# Swaps in a nanobody against a DUF2508 protein

The target was a DUF2508 domain-containing protein from Eubacteriales.

Target sequence: MPTNTNHHYEADVYLRSSYSDLITEIALVRKEIEAADNLFQNASDPDLIDSYIFQGNAARKRYSFLIKQAKRTPALT

Starting nanobody, numbered sequentially rather than by an antibody scheme: QWQLVESGGGLVQAGGSLRLSCTASGFTFSSRIMGWYRQTAGNEREWVAFINTKGAAAYADSVKGRFTISRDNAKNTVYLQMNSLKPEDTAVYYCAAQRRAGGIITDELIYWGQGTPVTVSS

The predicted pose of the binder on its target:
Amino acid sequence: MPTNTNHHYEADVYLRSSYSDLITEIALVRKEIEAADNLFQNASDPDLIDSYIFQGNAARKRYSFLIKQAKRTPALT
Amino acid sequence: QWQLVESGGGLVQAGGSLRLSCTASGFTFSSRIMGWYRQTAGNEREWVAFINTKGAAAYADSVKGRFTISRDNAKNTVYLQMNSLKPEDTAVYYCAAQRRAGGIITDELIYWGQGTPVTVSS
């Protein structure tokens, strides 16, 4: 059944590639959160503290979005 | 088993004050960033304040100058002193703890308290 096999393989590669891109983005955002939280922990200047907290909170929102997207990817659940 | 127990919520008139407390157990409190979030009906939780392990604090713009976060490591307790309360401060307030020392703070990797309701009447 060669014709349907090629379509199946391309769909599987597409789904794995899309999920792989999502996992990569999640890993990058986790590093952004880690950097912001570490900067907050070591900061003493009030303006820098505020900056690092906003940076971390923005990244947490993006992280939450990406986690929700990952949970909606049924090929990998 | 970890636990966060909040108290101090209630009904207060605008301009009034409340002090929230959150007592932690089941993890090393002194090594955690601690915080407060709040949530109104139909909205996601909103960050209010964080306090790091050295006592440095950060606040959302909407509460700066009115709210003070503090911690007492001997009592495993974080506090939120809320002064000059406004009706828009009405929410359920949640204690939050960094799940792992030095770890990231995310909705899935944070310890949440049960929430304590605060109502500020005009």

All structures and outcomes here were computed, and none was measured experimentally.

1. The first variant was Arg100→Ala/Gly102→Phe/Ile105→Leu/Glu108→Asp, all in CDR3. Ile105 had made backbone hydrogen bonds to target Asp37 and Arg60, Glu108 had rested on target Tyr63, and the others had no lasting contacts. The variant's predicted affinity decreased. Those interactions disappeared, and binder Ile104 came away from target Arg30, Ile33 and Glu34. The loop seemed to have been unseated, though no single swap could be blamed.

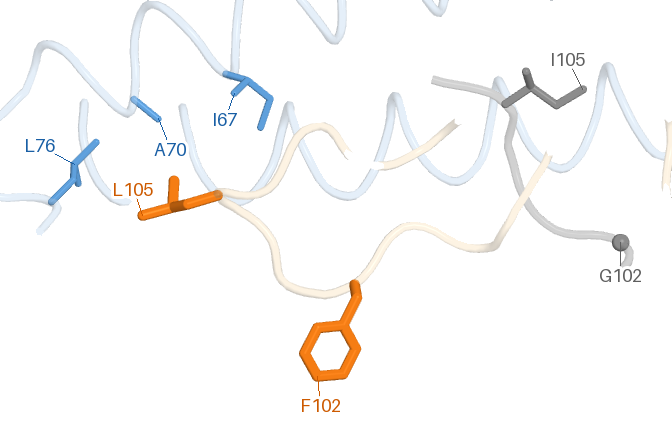
Ile105→Leu/Gly102→Phe near target Ile67, Ala70 and Leu76, with the old binder overlaid on the new pose, old side chains gray, new ones orange and target residues blue. The close-ups each come from a single predicted structure, whose polar contacts are dashed; some don't hold up in repeat predictions, and the text doesn't count them.

2. In Ile51→Phe/Thr53→His/Gly103→Asn/Glu108→Leu, the main contacts involved were Thr53's hydrogen bonds to target Gln41 and Glu108's packing against target Tyr63. The combination was likely a major setback. The nanobody could no longer be placed reliably on the target, which left the cause unresolved.

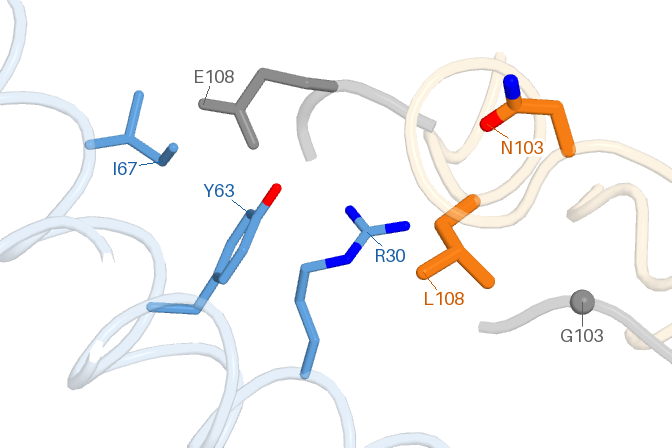
Glu108→Leu/Gly103→Asn overlaid on the earlier pose, near target Arg30, Tyr63 and Ile67.

3. Phe50→Gln replaced a CDR2 ring that lay against target Phe40 and Ile53. When it was introduced into the best design so far, predicted binding declined. Glutamine reached the same residues, but a polar amide was probably a poorer partner for that hydrophobic patch.

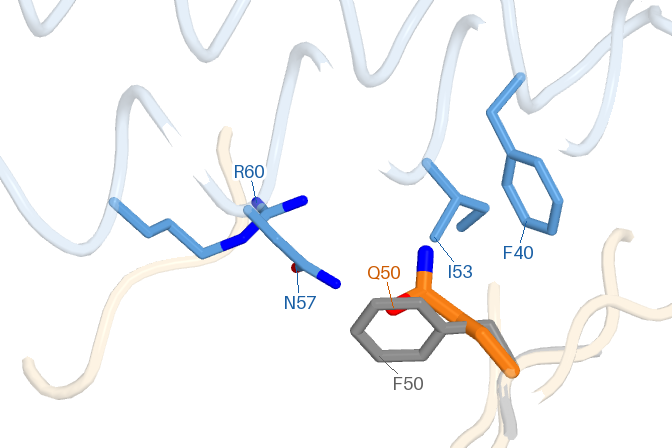
Phe50→Gln with target Phe40, Ile53, Asn57 and Arg60.

4. Tyr59→Arg changed a CDR2 residue with no persistent target contact. Modeling suggested that the binder retained its affinity. Arginine found no partner either, which probably explained the indifference, and the swap was not kept.

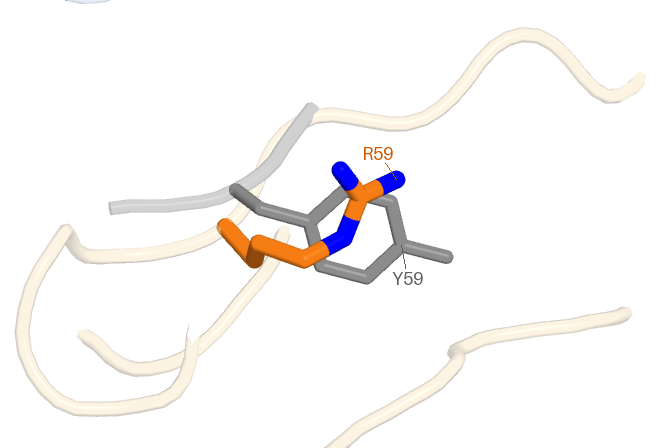
Tyr59→Arg, with no target residue near enough to draw.

5. Phe50→Gln/Ile51→Met/Glu108→Trp/Leu109→Trp again removed the ring from target Phe40 and Ile53. Glu108 had leaned on target Tyr63, while Ile51 and Leu109 had only grazed target Phe40 and Arg30, respectively. Computed affinity fell sharply, and no convincing binding mode remained. Since Gln50 alone had cost less, the other swaps probably added to the damage.

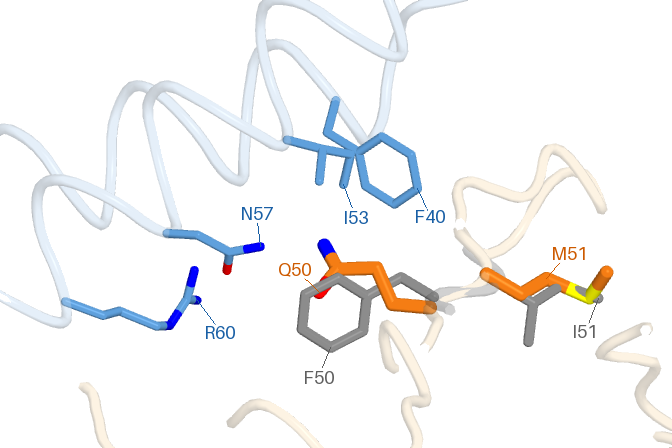
Phe50→Gln/Ile51→Met with target Phe40, Ile53, Asn57 and Arg60.

6. Next came Asn52→Asp/Lys54→Ser/Gly103→Asp/Asp107→Glu. Asn52 had hydrogen-bonded to the backbone of target Phe40 and Gln41, Lys54 had brushed target Gln41 and Asn42, and Gly103 had skimmed target Asp37. The set was likely a severe setback, and it yielded no trustworthy complex. Aspartate cannot donate hydrogen bonds as asparagine does, and an acid near target Asp37 might have been repelled, but neither effect was isolated.

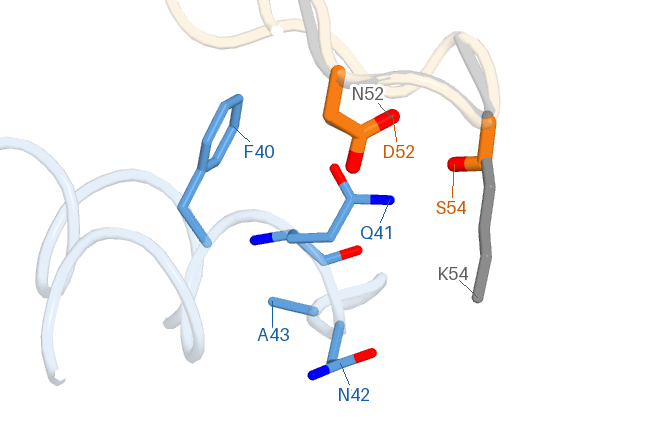
Asn52→Asp/Lys54→Ser overlaid on the earlier pose, beside target Phe40, Gln41, Asn42 and Ala43.

7. Asn52→Met changed only the CDR2 amide that engaged target Phe40 and Gln41. With this swap in the best design so far, modeled binding declined steeply, and the nanobody's placement became uncertain. Methionine offered packing but no hydrogen-bond donor, suggesting that the bonds to the target backbone mattered.

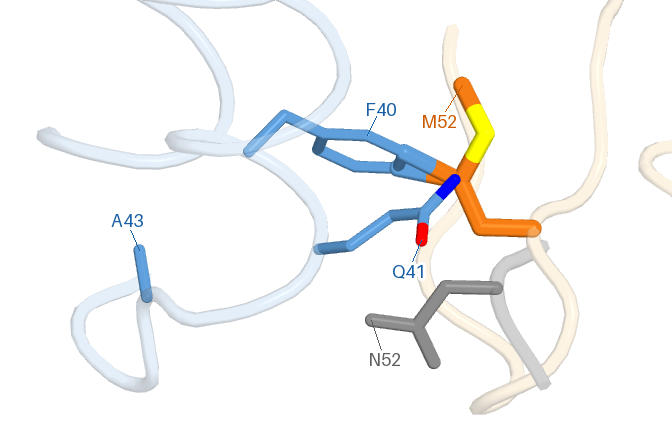
Asn52→Met with target Phe40, Gln41 and Ala43.

8. Lys54→Ser, now alone, shortened a CDR2 side chain at the fringe of target Gln41 and Asn42. Modeling indicated that affinity was retained. Serine gave up that marginal contact, apparently without cost, so it was an unlikely culprit in variant 6. The starting design remained the best so far.

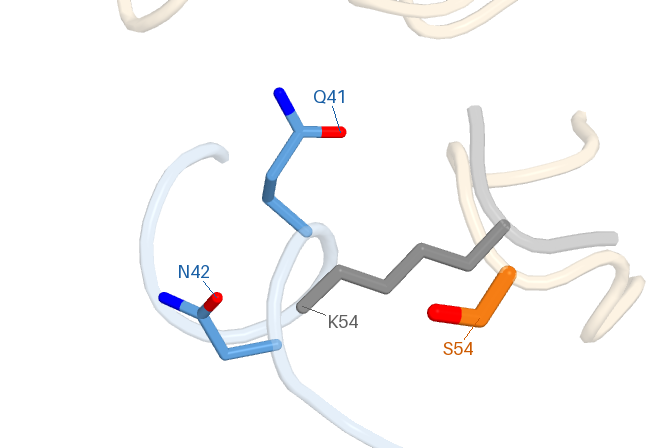
Lys54→Ser with target Gln41 and Asn42.

9. Thr53→Ser/Ala57→Thr/Ile105→Leu/Glu108→Gly altered the residues that met target Gln41, Ile49 (lightly), Asp37 with Arg60, and Tyr63, respectively. The variant's predicted affinity was maintained, and it was not adopted. Ser53 preserved the hydrogen bonds to target Gln41, while Leu105 and Gly108 lost their contacts. Those CDR3 contacts were perhaps dispensable, or offset by new packing of binder Ile33 against target Asp37.

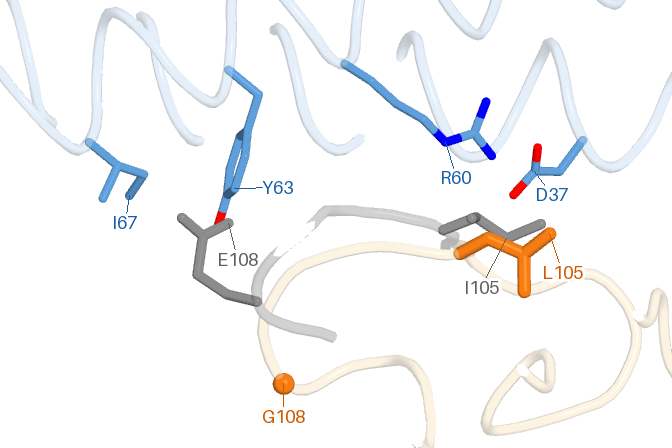
Ile105→Leu/Glu108→Gly with target Asp37, Arg60, Tyr63 and Ile67.

10. Ile33→Met lengthened a CDR1 side chain seated on target Phe40. It was likely a setback. Methionine kept that contact and reached target Asp37, but the pose shifted. Binder Leu109 settled on target Ile33 and Tyr63, while binder Ile104 left target Arg30, Ile33 and Glu34. The compact, branched isoleucine may have seated the nanobody better.

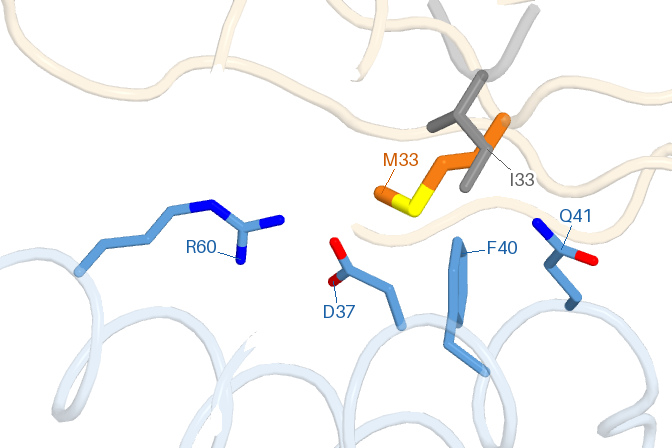
Binder Ile33→Met with target Asp37, Phe40, Gln41 and Arg60.

11. Ala56→Tyr enlarged a CDR2 residue that had only just reached target Phe40, Ala43 and Ile49. When it entered the best design so far, predicted binding improved. The ring lay against target Ser44 and Ile49, probably covering surface that a methyl group could not. Tyr56 was carried forward.

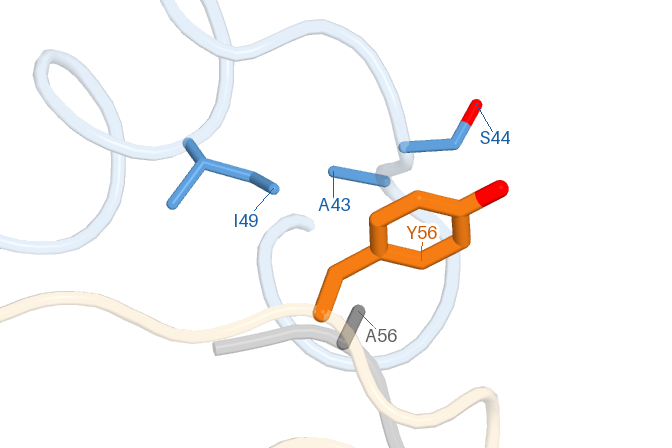
Ala56→Tyr with target Ala43, Ser44 and Ile49.

12. Tyr56→Arg replaced that new ring on target Ser44 and Ile49. Modeling suggested that the binder lost much of its affinity. Arginine touched the same residues, and binder Phe50 even gained target Arg60, so contacts alone did not explain the drop. A flexible, charged side chain may have suited the hydrophobic target Ile49 poorly.

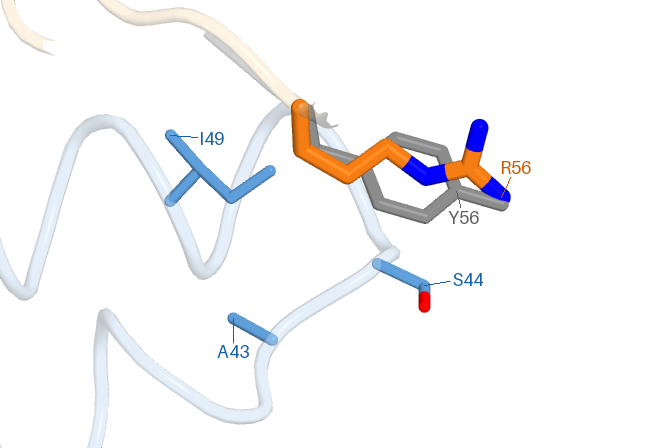
Tyr56→Arg with target Ala43, Ser44 and Ile49.

13. Gln98→Glu put an acid at a CDR3 position that had made no stable contact. The variant's computed affinity decreased. Glu98 sat close to target Asp37, and repulsion between the carboxylates plausibly outweighed a new salt bridge from framework Glu44 to target Lys61.

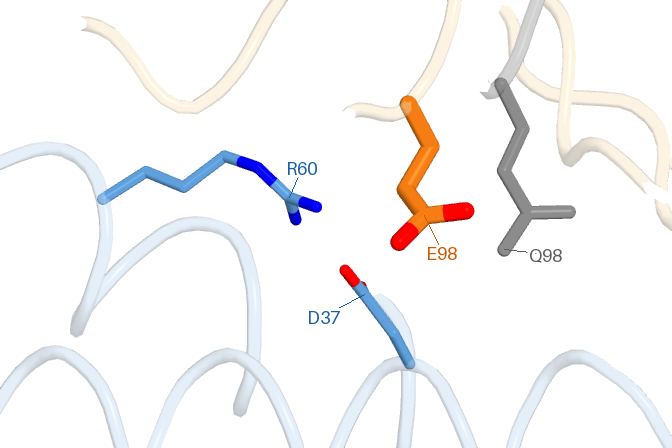
Gln98→Glu with target Asp37 and Arg60.

14. Ile110→Phe changed another CDR3 residue without a regular partner on the target. It was likely an improvement, and it was kept. Phe110 packed against target Arg60, as did binder Phe50 and Leu109. Aromatic rings pair well with arginine's flat, charged end, which may have contributed to the gain.

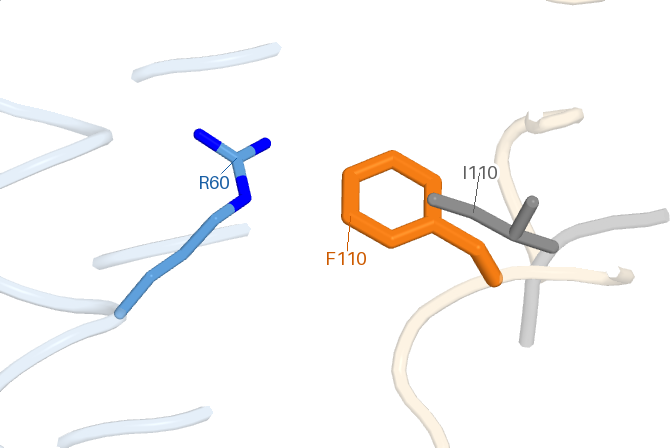
Ile110→Phe with target Arg60.

15. Arg32→Lys/Thr53→Ser/Ala58→Gly/Glu108→Asp spanned all three CDRs. Arg32 had no settled contact, Thr53 held target Gln41, Ala58 rested on target Ile53, and Glu108 by now only grazed target Arg30. With these swaps added to the best design so far, predicted binding improved, and all four were carried forward. Ser53 kept the hydrogen bonds to target Gln41, which also gained a backbone hydrogen bond from binder Ser31 and packing from binder Ile33. Gly58 made only light contact, and framework Lys64 regained its salt bridge to target Asp50. Smaller side chains may have allowed a closer fit, but none could be credited individually.

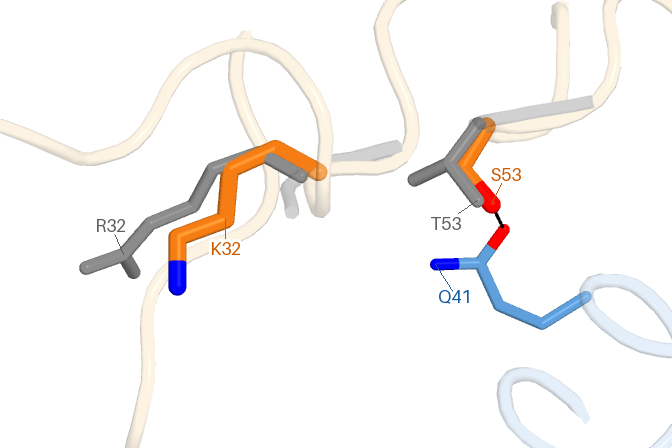
Thr53→Ser/Arg32→Lys with target Gln41.

16. Asn52→Leu removed the amide that now hydrogen-bonded to the backbone of target Phe40 and Ala43. Modeling pointed to a large loss of affinity, with no dependable placement of the nanobody. Leucine is close to asparagine in size, so the missing polar group was the likelier cause, as with methionine.

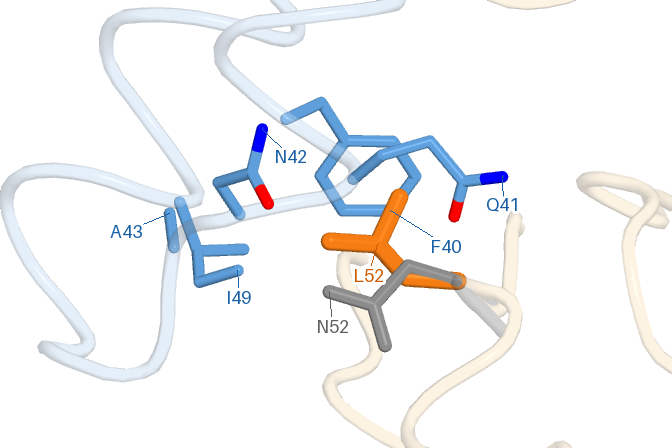
Asn52→Leu overlaid on the earlier pose, near target Phe40, Gln41, Asn42, Ala43 and Ile49.

17. Ala101→Trp enlarged a CDR3 residue that had brushed target Arg30 and Glu34. The variant's predicted affinity was maintained. Tryptophan spread across target Arg30, Ile33, Glu34 and Tyr63, but binder Ile105 lost its packing against target Ile26 and Ala27 and its backbone hydrogen bond to Arg30. Gains and losses apparently canceled, and Ala101 stayed.

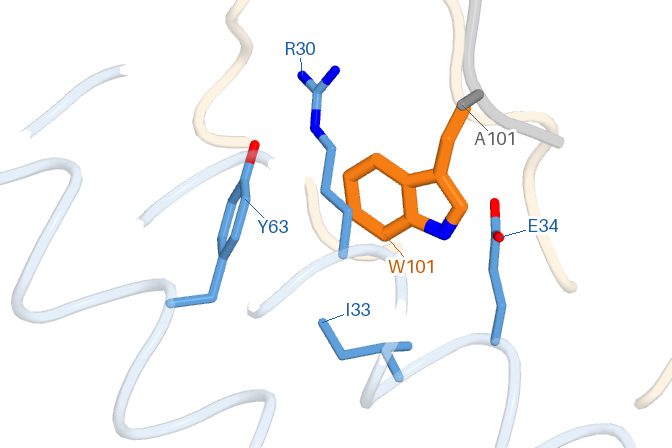
Ala101→Trp with target Arg30, Ile33, Glu34 and Tyr63.

18. Ile105→Gln changed a CDR3 residue that by now lay against target Ile23, Ile26, Ala27 and Arg30, with backbone hydrogen bonds to Arg30 and Tyr63. It was likely a wash and was not kept. Gln105 held none of those contacts, and binder Thr106 left target Ile67. The contacts did not explain why this cost so little.

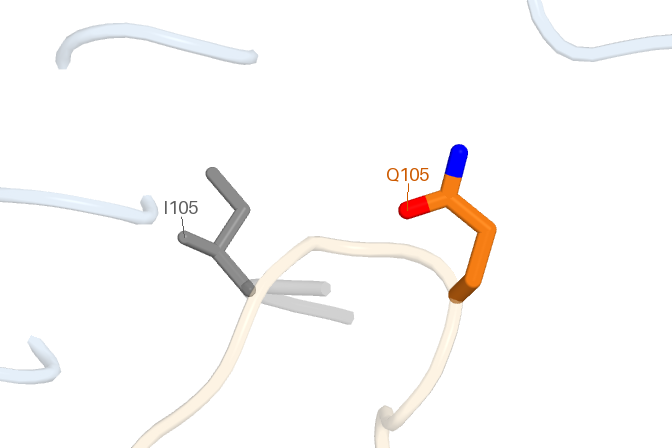
Ile105→Gln with the old binder overlaid on the new pose and no target residue near enough to draw.

The best design overall was variant 15, which carried Arg32→Lys/Thr53→Ser/Ala56→Tyr/Ala58→Gly/Glu108→Asp/Ile110→Phe. It was predicted to be far better than the start, and its interface was modeled with confidence.

Final sequence: QWQLVESGGGLVQAGGSLRLSCTASGFTFSSKIMGWYRQTAGNEREWVAFINSKGYAGYADSVKGRFTISRDNAKNTVYLQMNSLKPEDTAVYYCAAQRRAGGIITDDLFYWGQGTPVTVSS

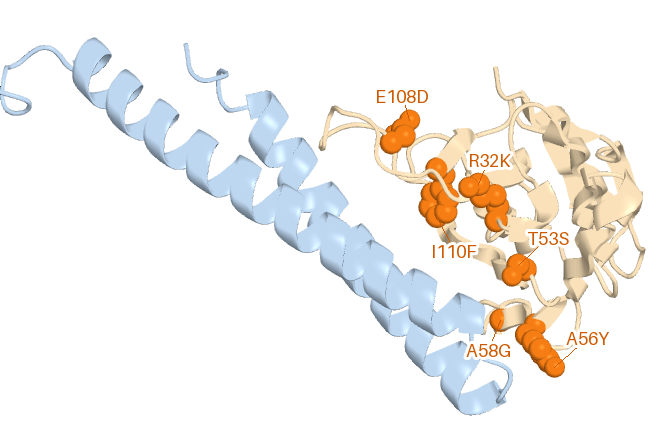
The final complex, with the target pale blue, the binder pale orange and side chains that differ from the start as orange spheres.

The predictions favored a binder built around CDR2. That meant asparagine at 52 to hydrogen-bond to the target backbone, serine or threonine at 53 for target Gln41, phenylalanine at 50 against target Phe40 and Ile53, and tyrosine at 56 against target Ser44 and Ile49. They also preferred isoleucine at binder position 33, beside target Phe40, and phenylalanine at 110, against target Arg60. Framework Trp47 packed against target Ile53, and framework Glu44 and Lys64 formed salt bridges, although none of these was varied. CDR3 residues 105 to 107 and 109 covered the target around Arg30 and Tyr63, but adding contacts at 101 or removing them at 105 made little predicted difference. The models argued against a hydrophobic replacement for binder Asn52, glutamine at 50, arginine at 56, methionine at 33, and an acid at 98 facing target Asp37.